The target is Mediator of RNA polymerase II transcription subunit 10, from Saccharomyces cerevisiae.

Target sequence: MNGNSTNNEQLQQELATTQDQVASIIESFVELGVSIYDFPGTPEATKGMITNLQRNVDRLYKLNVRSNDPQSSLSKVDIPLEVVQYIEDGRNPDIYTREFVEAIRRSNQYQRGKMHGLKQLRDSLADKIVDEFPELKEPVEDIIKRTSPIDNVSNTH

Starting binder: GKKLTKEEKETIVLTALEVLAELIQYAENIVDDDADSNELLDIIVEIAIEIKKFIILIMEKSN

Co-folded model of the target and the binder:
Amino acid sequence: MNGNSTNNEQLQQELATTQDQVASIIESFVELGVSIYDFPGTPEATKGMITNLQRNVDRLYKLNVRSNDPQSSLSKVDIPLEVVQYIEDGRNPDIYTREFVEAIRRSNQYQRGKMHGLKQLRDSLADKIVDEFPELKEPVEDIIKRTSPIDNVSNTH
Amino acid sequence: GKKLTKEEKETIVLTALEVLAELIQYAENIVDDDADSNELLDIIVEIAIEIKKFIILIMEKSN
Repeated sequence: MNGNSTNNEQLQQELATTQDQVASIIESFVELGVSIYDFPGTPEATKGMITNLQRNVDRLYKLNVRSNDPQSSLSKVDIPLEVVQYIEDGRNPDIYTREFVEAIRRSNQYQRGKMHGLKQLRDSLADKIVDEFPELKEPVEDIIKRTSPIDNVSNTH
Repeated sequence: GKKLTKEEKETIVLTALEVLAELIQYAENIVDDDADSNELLDIIVEIAIEIKKFIILIMEKSN
């Protein structure tokens, strides 16, 4: 017996738990959408919506803490440096070479496209919100700044 | 039914945007950490779309 089975089971459980927490956020927003359609206009209903949203912020905060936990199975996966050097040489017949490199490249292009779209969605919504509620300009900018790591030195914000 | 006040809409919309921003930060963390997390990223995109729909519904309710 070996650690491979145990590591795989732990990874599958952490992924399932994460998917359950993310699915709860989806269900919350579906419920919020339905509530708006039949919105009764009472202070209790308004408070309920705000409480629901705050709960979702808390869920995501916990997910962000877990994703930075070095004990998490979802933490960093390294690409061997030897494989990267072989790509640059353009000459390599082993199993780490073309198929592995092309799978990583395909996955990175897919992920970059999705991340770009997510950031465009966020920025477009932020602009619409400030257009409708100019008083929110500063808090909106603060939210985006707090949730964008400083890996990019830009003057646009 | 009664309409949401401007201040209520502002609070709801701002908090929903905070959910979206935190979600995108989470997505950025998992993208860098696991190249095979594409299934989780797809779910995150679906949630972001639901958050967008919700924000638009709240904003249109004043119009």

All structures here are predicted, and every verdict on binding is calculated from them rather than measured.

V19Y, in the binder's first helix, leaves predicted affinity about where it was. Val19 sits against the target's Phe29, Asn56 and Val57. Tyrosine gives up Val57, reaches Ile25 and Leu60, and hydrogen bonds to the backbone of Ile25. The longer reach brings no net benefit, so the starting design remains the incumbent, the best so far and the basis for the next variant.

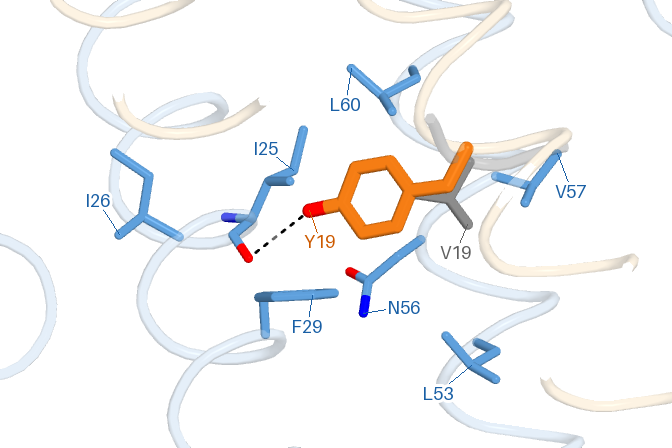
V19Y, with the old side chain in gray, the new one in orange, and target residues including Ile25, Phe29, Asn56 and Leu60 in blue. Dashes in these pictures mark polar contacts in a single prediction; only those that persist from model to model count as bonds in the text.

With E28M, farther along that helix, computed binding holds steady. Glu28 touches the target's Met115 and forms a salt bridge with Lys119, but also lies near the negatively charged Asp151. Methionine lies against Met115, Lys119 and Pro149 without carrying a charge. Losing an attraction and a repulsion together may amount to an even trade, and Glu28 stays.

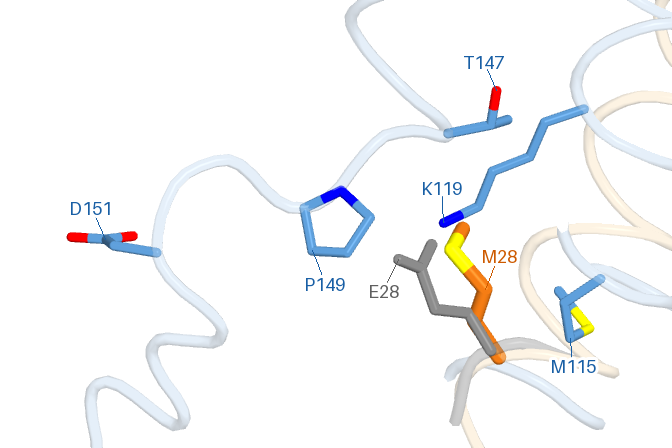
E28M beside the target's Met115, Lys119, Pro149 and Asp151.

I47T, in the second helix, makes little difference to the calculation. Threonine meets the same target residues as isoleucine, Ile25 and Ile26, despite being smaller and more polar. This suggests that the position does not depend on a large hydrophobic side chain. The incumbent is unchanged.

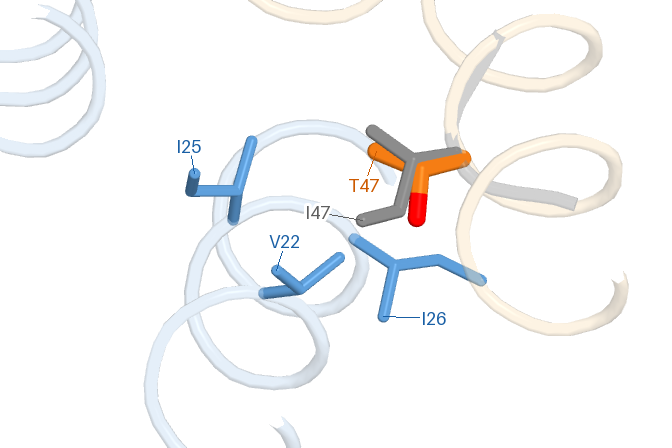
I47T with the target's Val22, Ile25 and Ile26.

The variant L17F+I47A+K61Q raises predicted affinity and becomes the incumbent. In the first helix, Leu17 contacts the target's Ala126, Ile129 and Val140. Phenylalanine keeps these and adds Arg122, Ile143 and Ile144. The other substitutions give up contact: Ala47 retains the target's Ile26 but loses Ile25, and near the binder's C terminus, Gln61 only grazes the target's Ile36 where lysine rested on Phe39. An aromatic ring filling a largely hydrophobic pocket is the likeliest explanation, although no variant tests L17F alone.

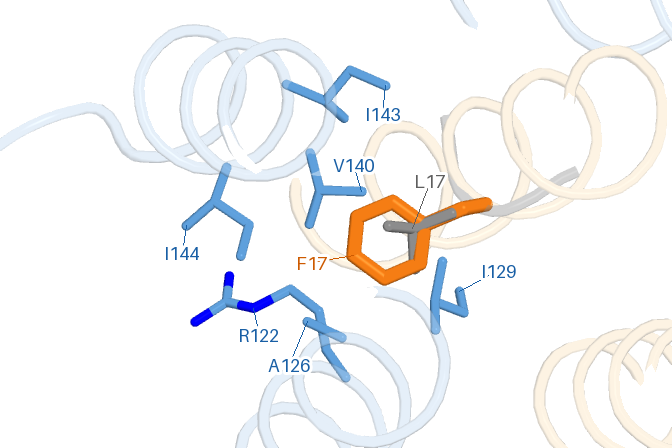
L17F among the target's Arg122, Ala126, Ile129, Val140, Ile143 and Ile144.

T11V+E22H+Y26Q, all in the first helix, yields no appreciable change in computed binding. Val11 touches the target's Ile50 just as threonine does. His22 loses glutamate's salt bridge to the target's Arg146 and a hydrogen bond to Asn64, while picking up Tyr61. Gln26 loses tyrosine's contact with the target's Leu63 but hydrogen bonds to Ser67. Gains and losses may cancel, and none of these substitutions is carried forward.

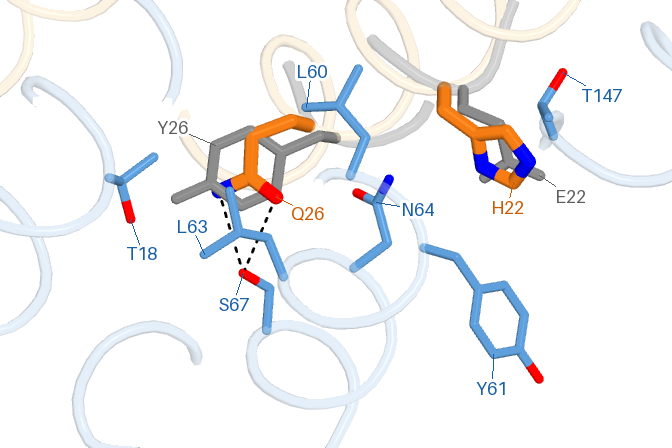
E22H and Y26Q near target residues including Tyr61, Leu63, Asn64 and Ser67.

D42I, in the second helix, is neither favored nor disfavored by the calculation. Asp42 hydrogen bonds to the target's Tyr110 and forms a salt bridge with Lys114, whereas isoleucine merely brushes both. Those polar interactions appear dispensable, perhaps because water competes well for the same groups. The incumbent keeps its aspartate.

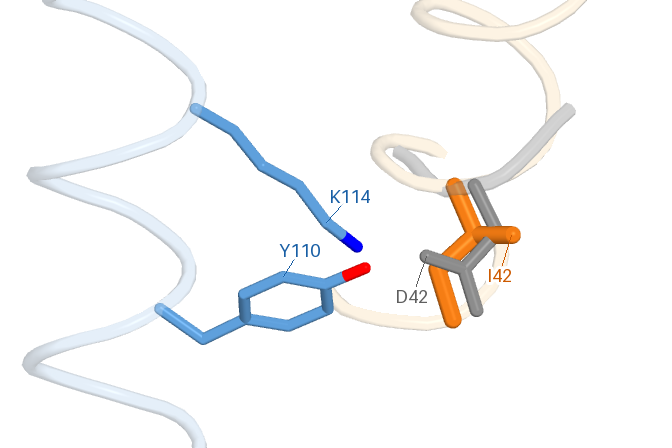
D42I next to the target's Tyr110 and Lys114.

After K2R, in the binder's N-terminal loop, predicted affinity is much the same. Lys2 makes only glancing contact with the target's loop from Phe39 to Gly41. Arginine hydrogen bonds to the backbone of Gly41 and rests against Pro43. A chain end may be too mobile for such contacts to count for much, and the substitution is set aside.

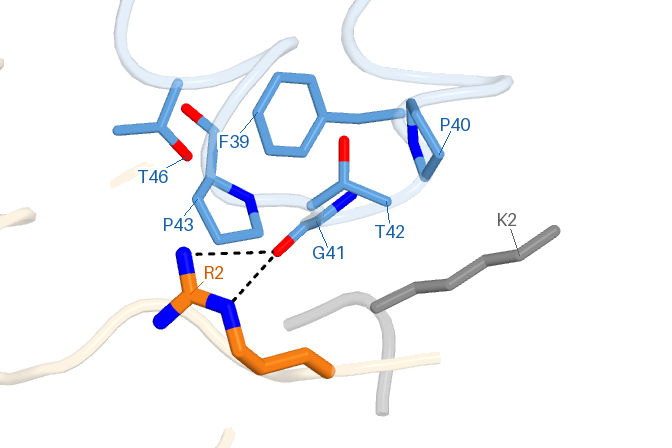
K2R alongside target residues including Phe39, Pro40, Gly41 and Pro43.

With E10Y+V19W+F54T, computed binding goes down, and the incumbent stands. Tyr10, in the first helix, replaces glutamate's like-charge encounter with the target's Glu135 by a hydrogen bond, which looks helpful. Trp19 keeps valine's neighbors and extends to the target's Ile25 and Leu53. In the second helix, Thr54 still meets the target's Phe29 and Leu32 but loses phenylalanine's reach to Gly33 and Leu53. Crowding at position 19 or lost hydrophobic contact at 54 could be responsible, and this variant cannot separate them.

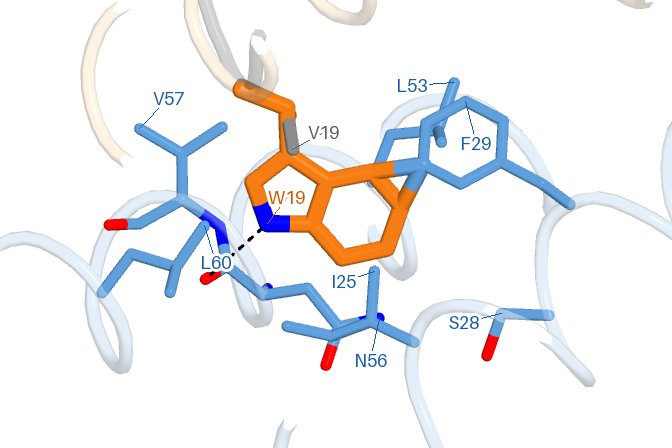
V19W amid target residues including Ile25, Phe29, Leu53, Asn56 and Leu60.

D36F+L41H+A47W, all in the second helix, is disfavored by the calculation and dropped. Asp36 skims the target's Leu15, while phenylalanine lies against Pro80 and Glu82. His41 keeps leucine's contacts with the target's Gln111 and Lys114 and adds Met115. Trp47 leaves the target's Ile26 for Phe29, Val30 and Gly33. Contacts also shift around the binder's distant Leu4, Glu8 and Ile12, so the bulkier set may alter how the binder sits, but no single culprit stands out.

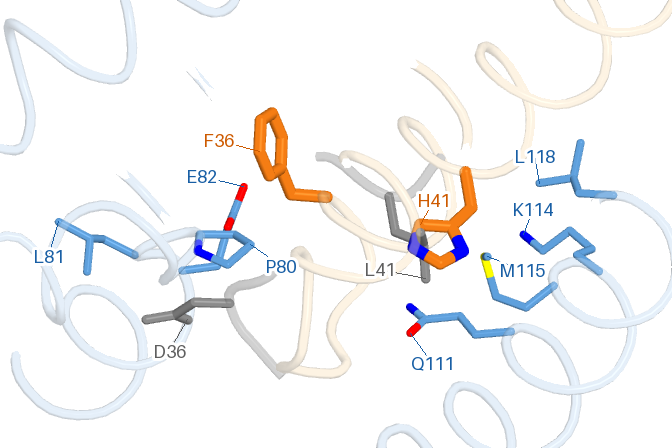
L41H and D36F with target residues including Pro80, Glu82, Gln111, Lys114 and Met115.

A47Y on its own leaves predicted affinity essentially level. Tyrosine exchanges alanine's contact with the target's Ile26 for one with Phe29, and similar shifts appear near the binder's N terminus. Those shifts are therefore not necessarily harmful, and an aromatic ring at position 47 is not in itself a problem. Ala47 is retained.

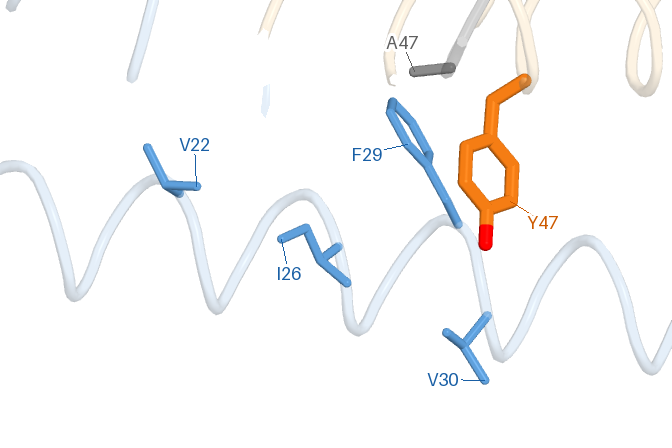
A47Y facing the target's Val22, Ile26, Phe29 and Val30.

Q61G has no notable effect on computed binding. Gln61, in the C-terminal loop, has only a faint contact with the target's Ile36, and glycine has no consistent partner. Removing the side chain costs little, as expected at the fringe of an interface. The incumbent keeps Gln61.

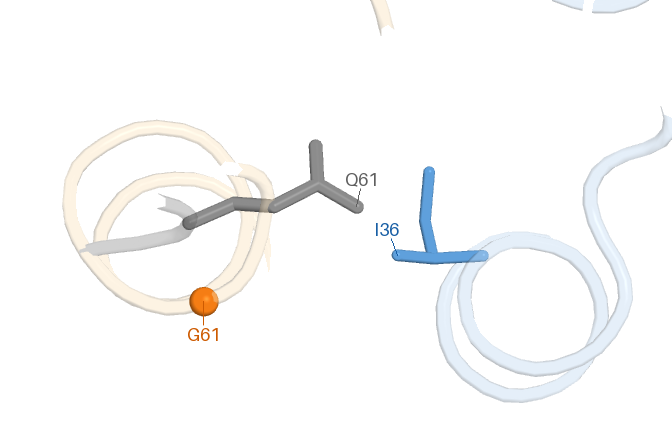
Q61G near the target's Ile36.

With V19F, predicted affinity falls. Phenylalanine keeps all of valine's target neighbors, now Phe29, Asn56, Val57 and Leu60, and adds Ile25. Nearby, however, the binder's Ile12, Leu14 and Ala16 lose their respective contacts with the target's Leu53, Val140 and Phe29. The ring may disturb the seating of the first helix. Size cannot be the whole story, since tyrosine is tolerated in the starting design, possibly thanks to its hydrogen bond or to the different sequence around it. Val19 stays.

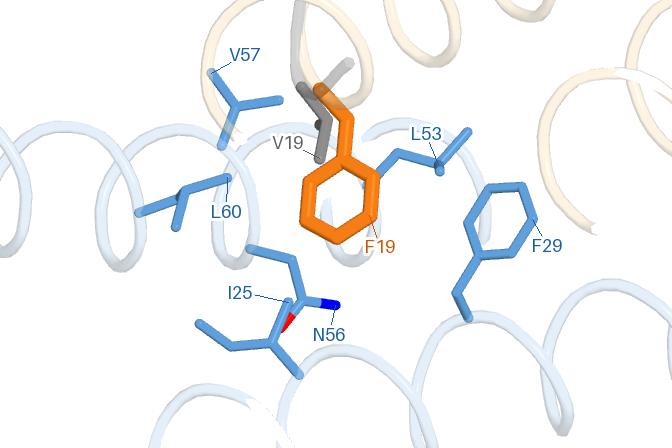
V19F surrounded by target residues including Ile25, Phe29, Asn56, Val57 and Leu60.

D33K, at the end of the first helix, is slightly favored by the calculation and gives a new incumbent. Asp33 hardly reaches the target's Leu74 and Val77, whereas lysine hydrogen bonds to the backbone of the target's Ser67. Its long side chain ends in an amine that can donate to a backbone carbonyl, something aspartate cannot do, which plausibly accounts for the small gain.

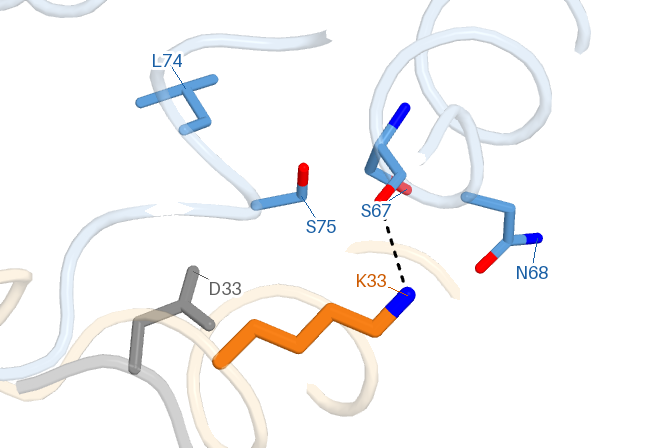
D33K beside the target's Ser67, Asn68, Leu74 and Ser75.

N29E+K33N+L57S sends computed binding down and is not kept. In the first helix, Asn29 hydrogen bonds to the target's Asn64 and Ser67, while glutamate only skirts Ser67 and Asn68. Asn33 trades lysine's bond to the target's Ser67 backbone for one to the backbone of Leu74. In the second helix, Leu57 lies against the target's Gly33 and Ile36, and serine preserves just a trace of the Ile36 contact. Both polar and hydrophobic contacts suffer, so any of the substitutions could contribute.

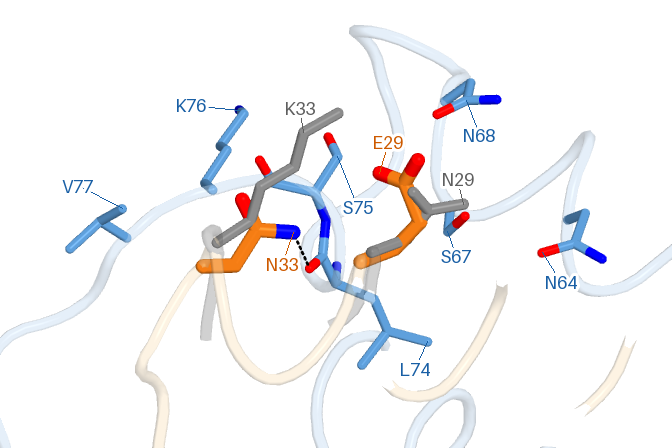
K33N and N29E with target residues including Asn64, Ser67, Asn68, Leu74 and Ser75.

With A27Y, in the first helix, predicted affinity rises slightly, and the variant becomes the incumbent. Ala27 touches only the target's Met115. Tyrosine spans Gln111, Met115 and Leu118 and hydrogen bonds to both the backbone and the side chain of Gln111. The binder's Ser37 and Asn38 lose their own hydrogen bonds to that glutamine, which may be why the benefit is modest.

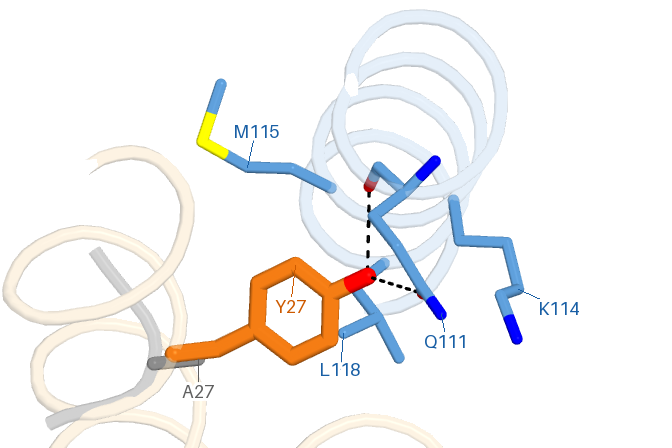
A27Y against the target's Gln111, Lys114, Met115 and Leu118.

The best design overall carries L17F+A27Y+D33K+I47A+K61Q. Its computed binding is far better than that of the starting binder, and its interface is predicted with confidence.

Final binder: GKKLTKEEKETIVLTAFEVLAELIQYYENIVDKDADSNELLDIIVEAAIEIKKFIILIMEQSN

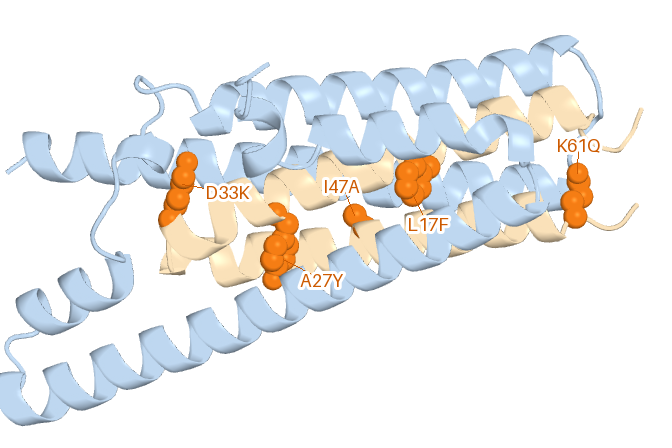
The whole final complex, with the target in pale blue, the binder in pale orange, and side chains that differ from the start as orange spheres.

For this target, the predictions favor a pair of helices presenting a long hydrophobic surface. On one side, the binder's Leu14 and Phe17 cover the target's Val140 and Ile143, while the binder's Phe17, Ile55 and Met59 meet the target's Ile129. A large aromatic side chain appears to suit position 17, though that evidence comes from a combined variant. On the other side, the binder's Val19, Ile51 and Phe54 gather around the target's Phe29, and the binder's Leu57 and Ile58 cover the target's Ile36.

Toward the end of the first helix, the calculation modestly rewards side chains long enough to hydrogen bond to the target's backbone: tyrosine at binder position 27 for Gln111, and lysine at 33 for Ser67. Binder positions 2, 28, 42, 47 and 61 are more forgiving, each accepting a substitution with little predicted effect.

The predictions favor keeping a compact valine at binder position 19, where tyrosine adds nothing and phenylalanine is a liability. More tentatively, because the substitutions come in groups, they argue against shrinking the binder's Phe54 or Leu57 to small polar residues, giving up the hydrogen bonds of its Asn29, or placing rings at positions 36, 41 and 47 all at once.